Antibody variants against a STAS domain-containing protein

The target is a STAS domain-containing protein from Balneolaceae.

Target sequence: MNIIDTHKEGQVLSVTIHSHFNLRTKNKIESRLTPGINKLTINLINCNFIDSEGVIFLHEWLKSGNDLLLKKPPPIFFEILEILELDDLWDLENIIIN

Starting antibody Fv, numbered sequentially along each chain: VH: EVQLVQSGAEVKKPGESLKISCQAFGYDLTKRTIEWIRQMPGQGLEWIGLIYPRVLETNYNENFKGQATLSADKSSSTAYLQWSSLKASDTAMYFCARLAFYLSKKTRKSYWGQGTMVTVSS VL: DVVMTQTPLSLPVTPGEPASISCTSGQSLLSSYGLKFFHWYLQKPGQSPKLLIYKLSKRASGVPDRFSGSGSGTDFTLKISRVEAEDVGVYFCSQALTYPLTFGQGTKLEIK

Here is the predicted structure of the unmutated complex.
């Protein structure tokens, strides 16, 4: 089974992560970000862990002015955001489908 | 000021359908979820479901799947609850709300509509 | 579904006296990382519910400090140190760990 599945449609890259959202996963996502993509949709339903590499990647994506949608993030995601003090900085209700 | 304003009370007969509106003021409807909760007379709160207006995705309580339909219209800043084939047991106060799935110092408040009383009787 | 059970269901209180409401969940509402998915709501007579306490023990905006929440994985308590007339209403505990969101049956606090 692939650690991610991806689908491009217009300026959107849609990703489903089937393992941990870590450095390896982040690098695979980056390899599929071609010029012109400005929205990232990530389905985390099969992802039970995300580390700081995953969160920092998403933070930098948002800082670059890009759009982000996250589906079903695991509870650890919110804990990491809280530790990094990103939980009040990100517009979570706009970004997350829980 | 954030405010949710619901359509007025309705009296229905069994088998009729229902459509309740929830108009959002003071914020961009597409940036927040809208949840629907009902409260039968003298009873507690029952979650119906929610909608993400940005993408029009929904999540329903399985008890109401097939009966309740949630929708939203960005141009009118309004969310809707539709209910097909009402039964007398659907008599309740129906609320729309912004409950926030993640509560923090910044989002430590909930916003509720005033409620829509729906009475279903023969 | 996570069942939320409140006690008592009716709570008559003399003004100025403390009050305590208990809530038990059918499963733990703390994540393995300490994130809390337990909240209290208050519905005053003739009004919609309003958030009172979030994440177990944190007061919502505008809530006076006479309200406090505490508890552990499945057992939770709301305390009012000195009940005032404005505190009358129905108190609901709730869980936001899993869908569907579920609420306790409600505790009706009244002045006797």
């Amino acid at each position: 089974m692939n650690i991610i599945d991806t689908h491009k449609e217009g300026q959107v890259l849609s990703v489903t992560i089937h393992s941990h959202f870590n450095l390896r996963t982040k690098n695979k996502i980056e390899s599929r970000l071609t010029p012109g993509i400005n929205k990232l949709t990530i389905n985390l339903i099969n992802c039970n862990f995300i580390d700081s590499e995953g969160v920092i990647f998403l933070h930098e994506w948002l800082k670059s002015g890009n759009d982000l949608l996250l589906k079903k993030p695991p509870p650890i995601f919110f804990e990491i955001l809280e530790i990094l003090e990103l939980d009040d900085l990100w517009d979570l209700e706009n970004i997350i489908i829980n | 000021e954030v405010q949710l304003v619901q359509s007025g009370a309705e009296v229905k007969k069994p088998g009729e359908s229902l459509k309740i509106s929830c108009q959002a003021f003071g914020y961009d409807l597409t940036k927040r979820t809208i949840e629907w909760i009902r409260q039968m007379p003298g009873q507690g709160l029952e979650w119906i479901g929610l909608i993400y207006p940005r993408v029009l995705e929904t999540n329903y309580n399985e008890n109401f799947k097939g009966q309740a339909t949630l929708s939203a219209d960005k141009s009118s800043s309004t969310a809707y609850l539709q209910w097909s084939s009402l039964k007398a047991s659907d008599t309740a106060m129906y609320f729309c709300a912004r409950l926030a799935f993640y509560l923090s110092k910044k989002t430590r408040k909930s916003y509720w509509g005033q409620g829509t009383m729906v009475t279903v009787s023969s | 579904d996570v069942v939320m059970t409140q006690t008592p269901l009716s709570l008559p209180v003399t003004p100025g006296e403390p009050a305590s409401i208990s809530c038990t969940s059918g499963q733990s509402l703390l994540s393995s990382y300490g994130l809390k998915f337990f909240h209290w709501y208050l519905q005053k007579p003739g009004q919609s519910p309003k958030l009172l306490i979030y994440k177990l023990s944190k007061r919502a905006s505008g809530v006076p400090d006479r309200f406090s929440g505490s508890g552990s994985g499945t057992d939770f308590t709301l305390k009012i140190s000195r009940v005032e007339a404005e505190d009358v209403g129905v108190y609901f505990c709730s869980q936001a760990l899993t869908y569907p969101l579920t609420f306790g049956q409600g505790t009706k606090l009244e002045i006797k």

All structures and outcomes here come from computation, not from experiment.

1. The first mutant changes heavy-chain A to V at position 100 and F to L at position 101. It scores far below the starting design, which is retained. Originally, both residues rest against target E93, and heavy-chain F101 adds a backbone hydrogen bond to it while contacting target F78, L92, I96 and N98. The mutant cannot be placed reliably on the target, and neither change can be singled out.

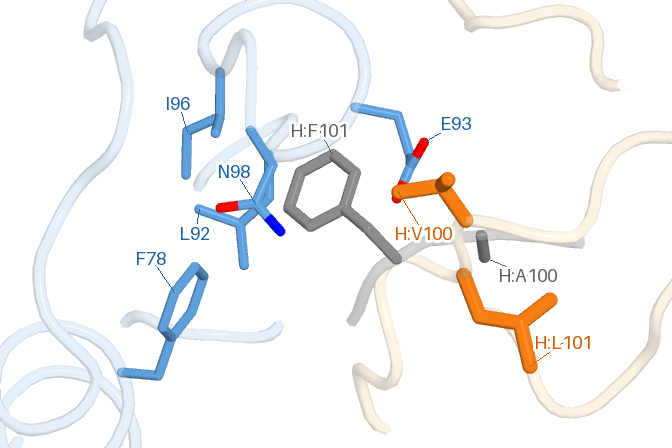
Heavy-chain A to V at 100 and F to L at 101, overlaid on the earlier pose near target F78 and E93, with old side chains gray, new ones orange and target residues blue. Throughout, dashed lines are the polar contacts of just the one model drawn; the description keeps to bonds found in a majority of the models.

2. Heavy-chain S to T at position 104 comes out ahead in the prediction and becomes the best design so far. Threonine preserves the hydrogen bond to target D88 and adds packing against target D87 and D88. Its extra methyl group plausibly outweighs the contacts that heavy-chain Y102 loses with target D87 and light-chain Y99 with target N98.

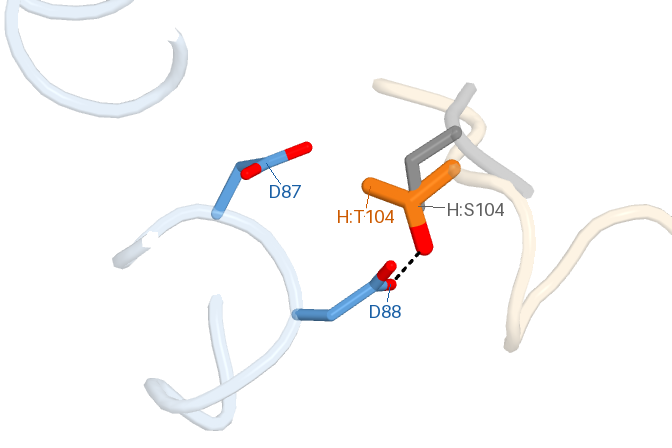
Heavy-chain S to T at 104, beside target D87 and D88.

3. Heavy-chain A to V at position 100 is paired with light-chain Y to F at position 99. By the model, this mutant is far less likely to bind than the best design so far, and it is dropped. The alanine lies against target E93, while the tyrosine only grazes target N98. No dependable complex emerges to show what their replacements do.

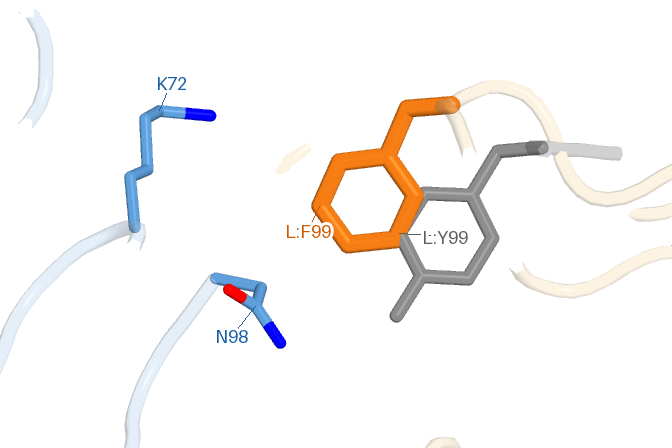
Light-chain Y to F at 99, with target K72 and N98.

4. Made alone, heavy-chain F to L at position 101 scores far below the best design so far. Leucine touches target I96 and N98, but gives up the packing against target F78 and the backbone hydrogen bond to target E93. Light-chain Y33 also shifts off target F78. A broad aromatic ring appears to fill this site better than a branched aliphatic group, and phenylalanine stays.

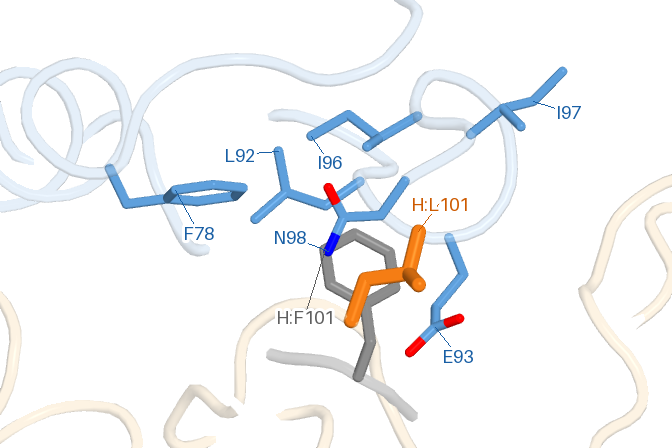
Heavy-chain F to L at 101, among target F78, E93, I96 and N98.

5. Heavy-chain K to R at position 106 and light-chain Y to F at position 33 together score about level with the best design so far and are not adopted. Arginine keeps the backbone hydrogen bond to target D88, trading packing there for bonds to the backbone of target D88 and W90. Either light-chain ring lies against target P75 and F78, consistent with a largely unchanged interface.

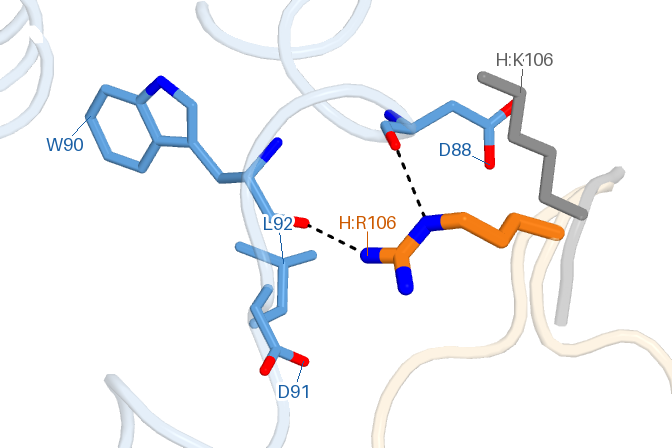
Heavy-chain K to R at 106, near target D88 and W90.

6. Light-chain Y to F at position 99, now on its own, comes out far behind the best design so far and is discarded. Removing the hydroxyl leaves the model without a reliable binding arrangement. The tyrosine's marginal contact with target N98 does not explain so large an effect.

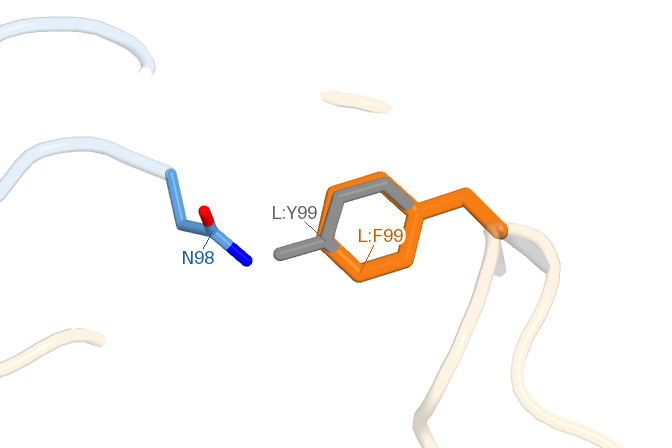
Light-chain Y to F at 99, overlaid on the earlier pose beside target N98.

7. This mutant changes heavy-chain F to L at position 101, K to P at position 105 and T to N at position 107. It scores far below the best design so far, which stands. Beforehand, the phenylalanine engages target F78, E93 and N98, while the other two only brush target D88. The new contacts are too uncertain to read. Losing the ring could suffice, as in mutant 4, though proline may also constrain the loop.

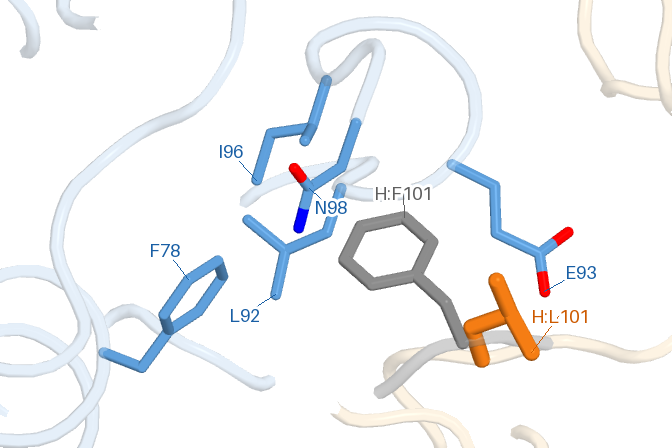
Heavy-chain F to L at 101, with target F78, L92, E93 and N98.

8. Heavy-chain K to R at position 106 is combined with heavy-chain R to N at position 108. The pair scores above the best design so far, and both are carried forward. The new arginine retains lysine's packing and backbone hydrogen bond with target D88 and adds a bond to that residue's backbone. Heavy-chain position 108 has no lasting target contact before or after. The level result of mutant 5 hints at an indirect role for it, but neither change is tested alone.

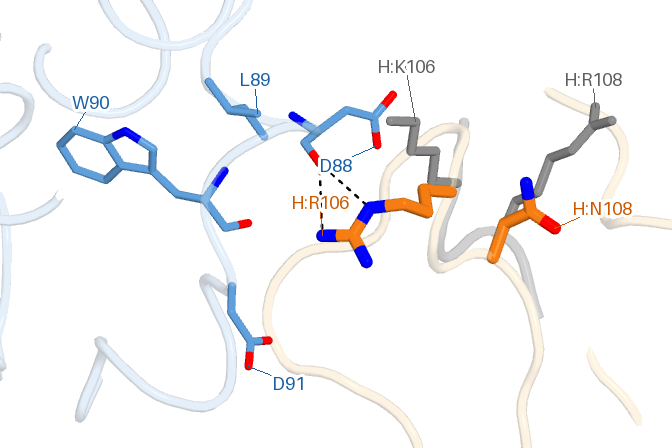
Heavy-chain K to R at 106 and R to N at 108, with target D88, L89, W90 and D91.

9. With heavy-chain R to H at position 32 and F to L at position 101, the mutant falls far behind the best design so far in the prediction and is set aside. Histidine, shorter and mostly uncharged, hydrogen-bonds to target E93 but loses arginine's salt bridge to target D91. Leucine again loses target F78. A new salt bridge from heavy-chain K31 to target D91 apparently cannot compensate.

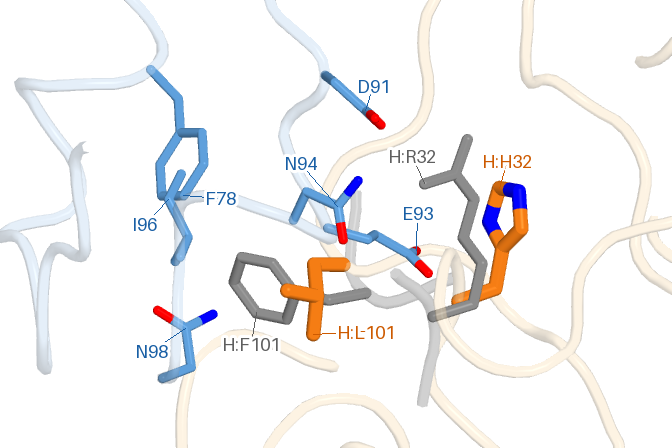
Heavy-chain R to H at 32 and F to L at 101, near target F78, D91 and E93.

10. Heavy-chain Y to R at position 52 makes binding far less likely, by the model, than for the best design so far, so tyrosine remains. Its ring lies against target I97, and it hydrogen-bonds to the backbone of target N98. Arginine only skims this stretch, and heavy-chain R54 loses its hold on target L68 and L69. A flexible, charged side chain seems a poor match for the nonpolar isoleucine.

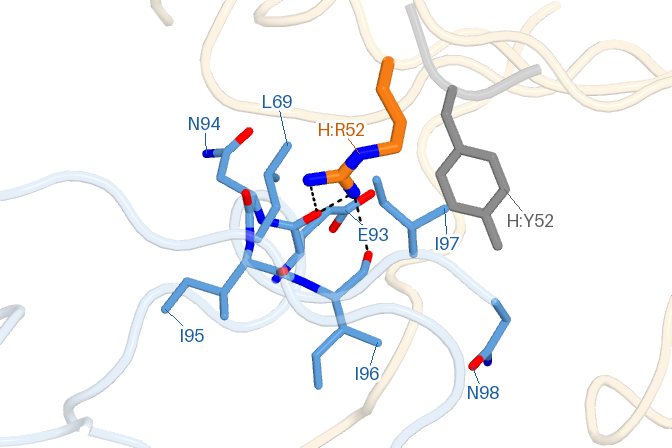
Heavy-chain Y to R at 52, with target L69 and the stretch from E93 to N98.

11. The next mutant changes heavy-chain Y to F at position 102, T to R at position 104 and R to N at position 106. It scores far below the best design so far and is dropped. The original tyrosine hydrogen-bonds to target E82, and the other two residues bond to target D88. Disturbing this polar network may be the cause, but the mutant yields no trustworthy complex in which to check.

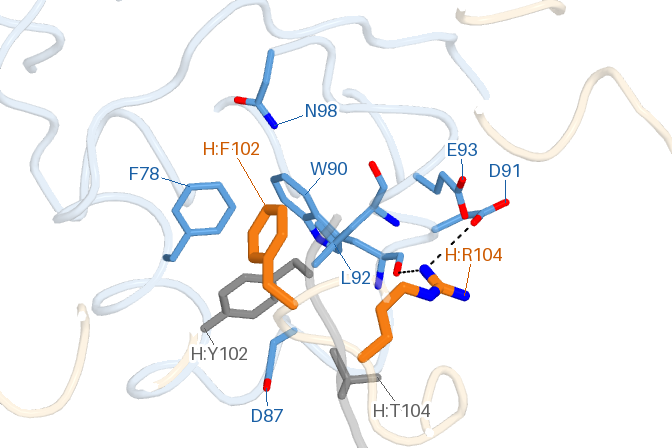
Heavy-chain Y to F at 102 and T to R at 104, with target F78, D87 and L92.

12. Heavy-chain P to I at position 53 and T to N at position 107 accompany light-chain L to F at position 29. This mutant comes out ahead in the prediction and becomes the best design so far. Whereas the threonine only brushes target D88, the asparagine hydrogen-bonds to target E93, which also gains salt bridges from heavy-chain R32 and R98. These may outweigh the loss of the heavy-chain F101 backbone bond to target E93 and its packing against target I96. The other two positions make no steady target contact but could shape their loops, so credit belongs to the set.

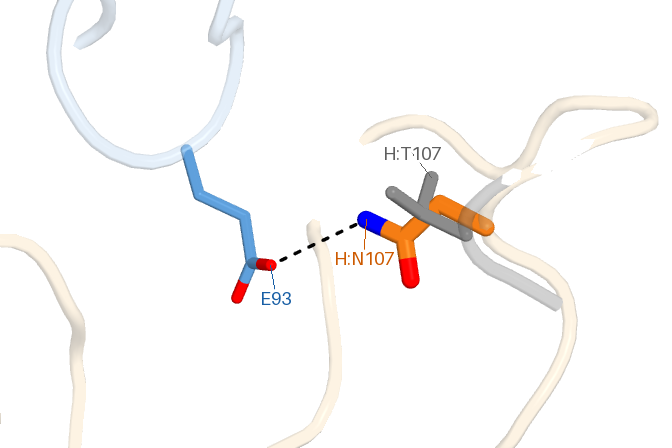
Heavy-chain T to N at 107, with target E93.

13. Heavy-chain R to H at position 32 is combined with light-chain S to K at position 31 and Y to F at position 99. The result scores far below the best design so far and is not kept. Histidine still touches target E93, but the salt bridges to target D91 and E93 disappear, as does the hydrogen bond from heavy-chain N107. Light-chain F99 settles against target N98, and light-chain position 31 stays clear of the target. The lost charge pairing is a plausible cause, although mutant 6 also implicates the tyrosine change.

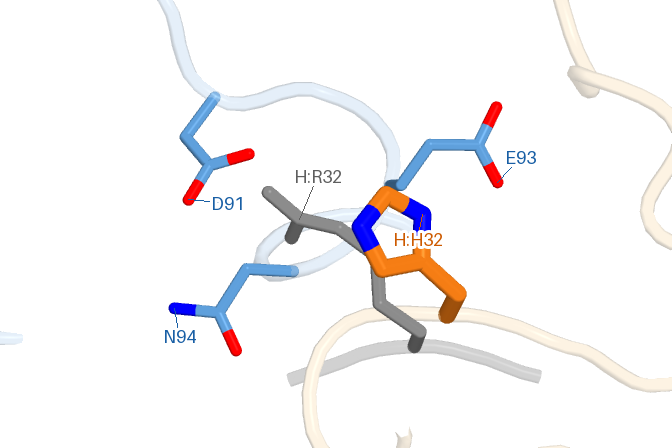
Heavy-chain R to H at 32, near target D91, E93 and N94.

14. Heavy-chain F to L at position 101, made alone in the updated background, comes out far behind the best design so far and is discarded. Leucine keeps target N98 but exchanges target F78 for I96, and heavy-chain A100 loses target E93. Here there is no backbone hydrogen bond to forfeit, which strengthens the inference that aromatic packing is what matters.

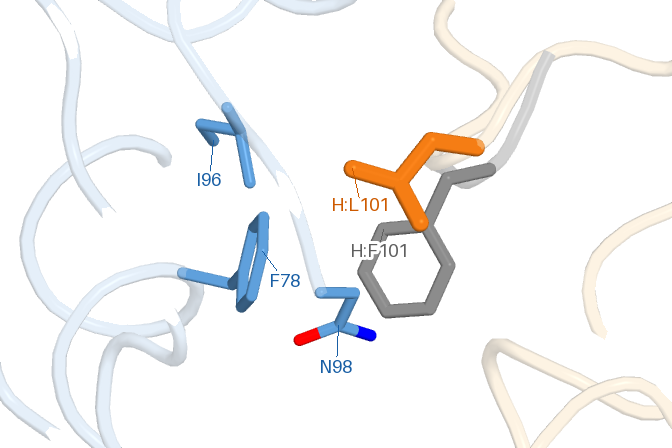
Heavy-chain F to L at 101, beside target F78, I96 and N98.

15. Heavy-chain Y to H at position 52 scores below the best design so far, which is retained. Histidine preserves packing against target I97 but not the hydrogen bond to the backbone of target N98. The setback is smaller than with arginine, suggesting that both the ring and the reach of the tyrosine hydroxyl contribute.

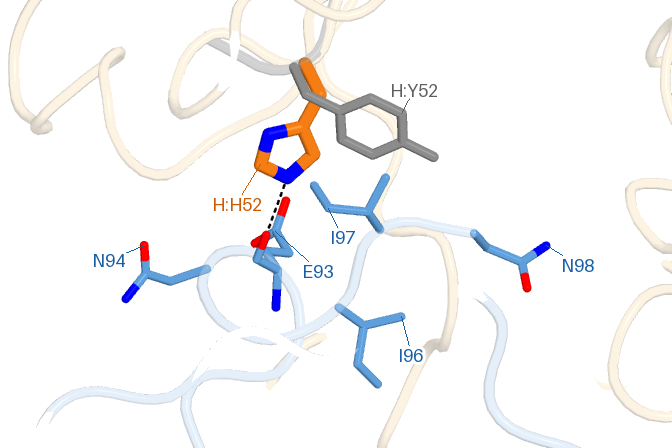
Heavy-chain Y to H at 52, with target I96, I97 and N98.

16. Heavy-chain A to V at position 100 comes out about even with the best design so far and is not carried forward. Both side chains rest against target E93, so there seems to be room for valine. This points toward the accompanying changes as the problem in mutants 1 and 3, although their backgrounds differ.

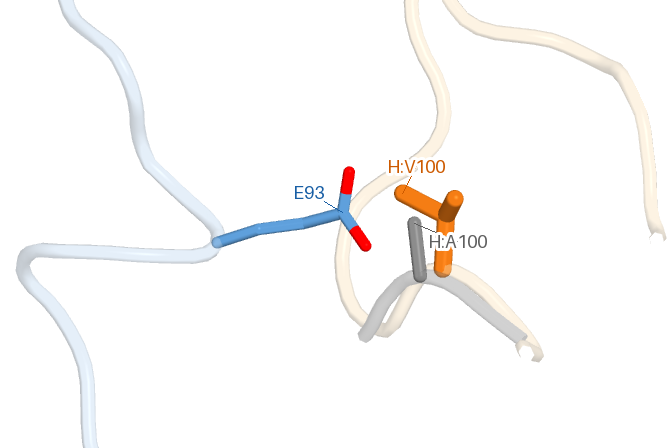
Heavy-chain A to V at 100, beside target E93.

17. Heavy-chain K to Y at position 31 leaves the mutant far less likely to bind, by the model, than the best design so far, and lysine stays. Either residue contacts target N94, but heavy-chain N107 loses its hydrogen bond to target E93. Removing a positive charge near an acidic surface may matter, though the local contacts do not explain the size of the drop.

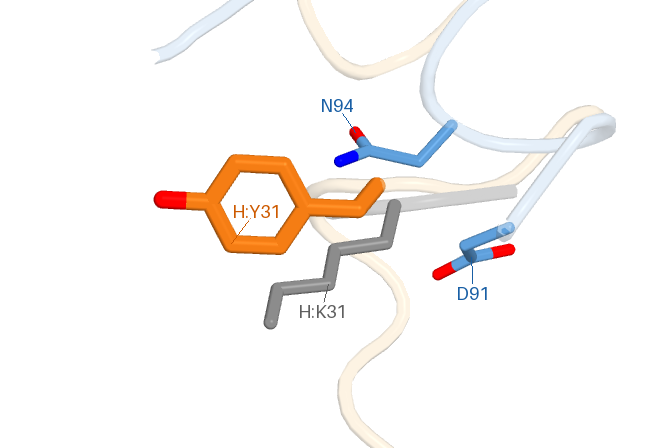
Heavy-chain K to Y at 31, near target D91 and N94.

18. Heavy-chain R to H at position 32 and F to L at position 101 are joined by light-chain F to R at position 37. The mutant scores far below the best design so far and is dropped. Histidine offers a hydrogen bond to target E93 in place of salt bridges to target D91 and E93. Leucine forms a backbone bond to target E93 but loses the packing against target F78 and N98. Light-chain position 37, previously out of contact, merely grazes target F78 and seems unable to replace that packing.

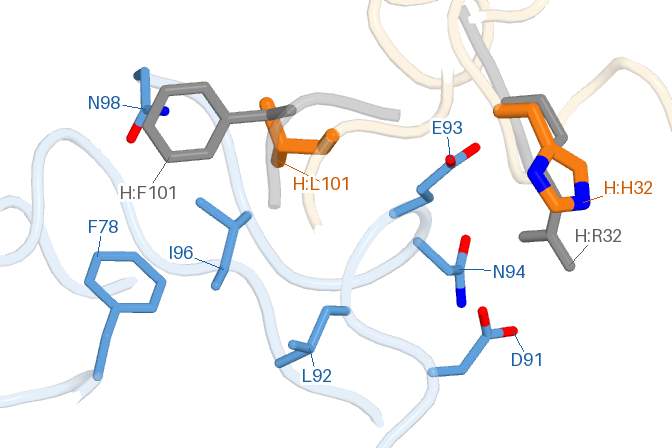
Heavy-chain R to H at 32 and F to L at 101, with target F78, D91, E93 and N98.

The best design overall is mutant 12, which comes out far ahead of the start and has a confidently predicted interface. Its heavy-chain changes are P to I at position 53, S to T at 104, K to R at 106, T to N at 107 and R to N at 108. Its light-chain change is L to F at position 29.

Final sequence: VH: EVQLVQSGAEVKKPGESLKISCQAFGYDLTKRTIEWIRQMPGQGLEWIGLIYIRVLETNYNENFKGQATLSADKSSSTAYLQWSSLKASDTAMYFCARLAFYLTKRNNKSYWGQGTMVTVSS VL: DVVMTQTPLSLPVTPGEPASISCTSGQSFLSSYGLKFFHWYLQKPGQSPKLLIYKLSKRASGVPDRFSGSGSGTDFTLKISRVEAEDVGVYFCSQALTYPLTFGQGTKLEIK

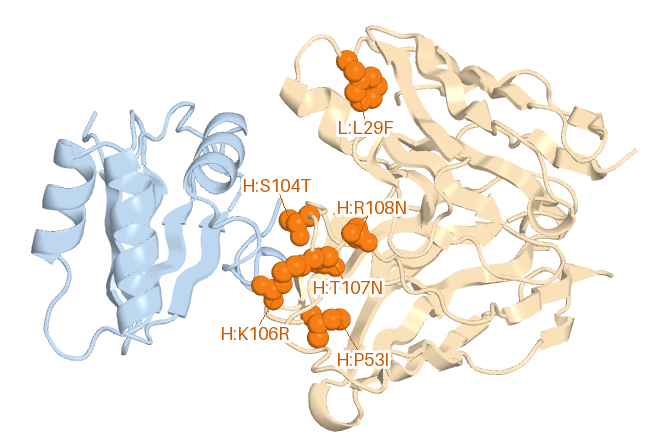
The final complex, with the target pale blue, the antibody pale orange and side chains that differ from the start as orange spheres.

Against this target, the predictions favor aromatic rings on the nonpolar surface. The clearest cases are heavy-chain F101 against target F78, and heavy-chain Y52, which covers target I97 while bonding to the backbone of target N98. Heavy-chain Y102 and light-chain Y33 add further packing around target F78.

They also favor positive charges and hydrogen-bond donors facing the acidic residues. Heavy-chain R32, R98 and N107 converge on target E93, with the first also reaching target D91, while heavy-chain T104 and R106 hold the target loop at D87 and D88. Heavy-chain Y102 and light-chain K36 and K55 meet target E82. Heavy-chain R54 and E57 pair with target D67 and K71, respectively, although these pairs and the light-chain lysines are untested.

The predictions argue against leucine at heavy-chain position 101, arginine or histidine at heavy-chain 52, tyrosine at heavy-chain 31 and phenylalanine at light-chain 99, even though that last site makes little contact. Histidine at heavy-chain 32 is also suspect, but it appears only alongside changes that score poorly on their own.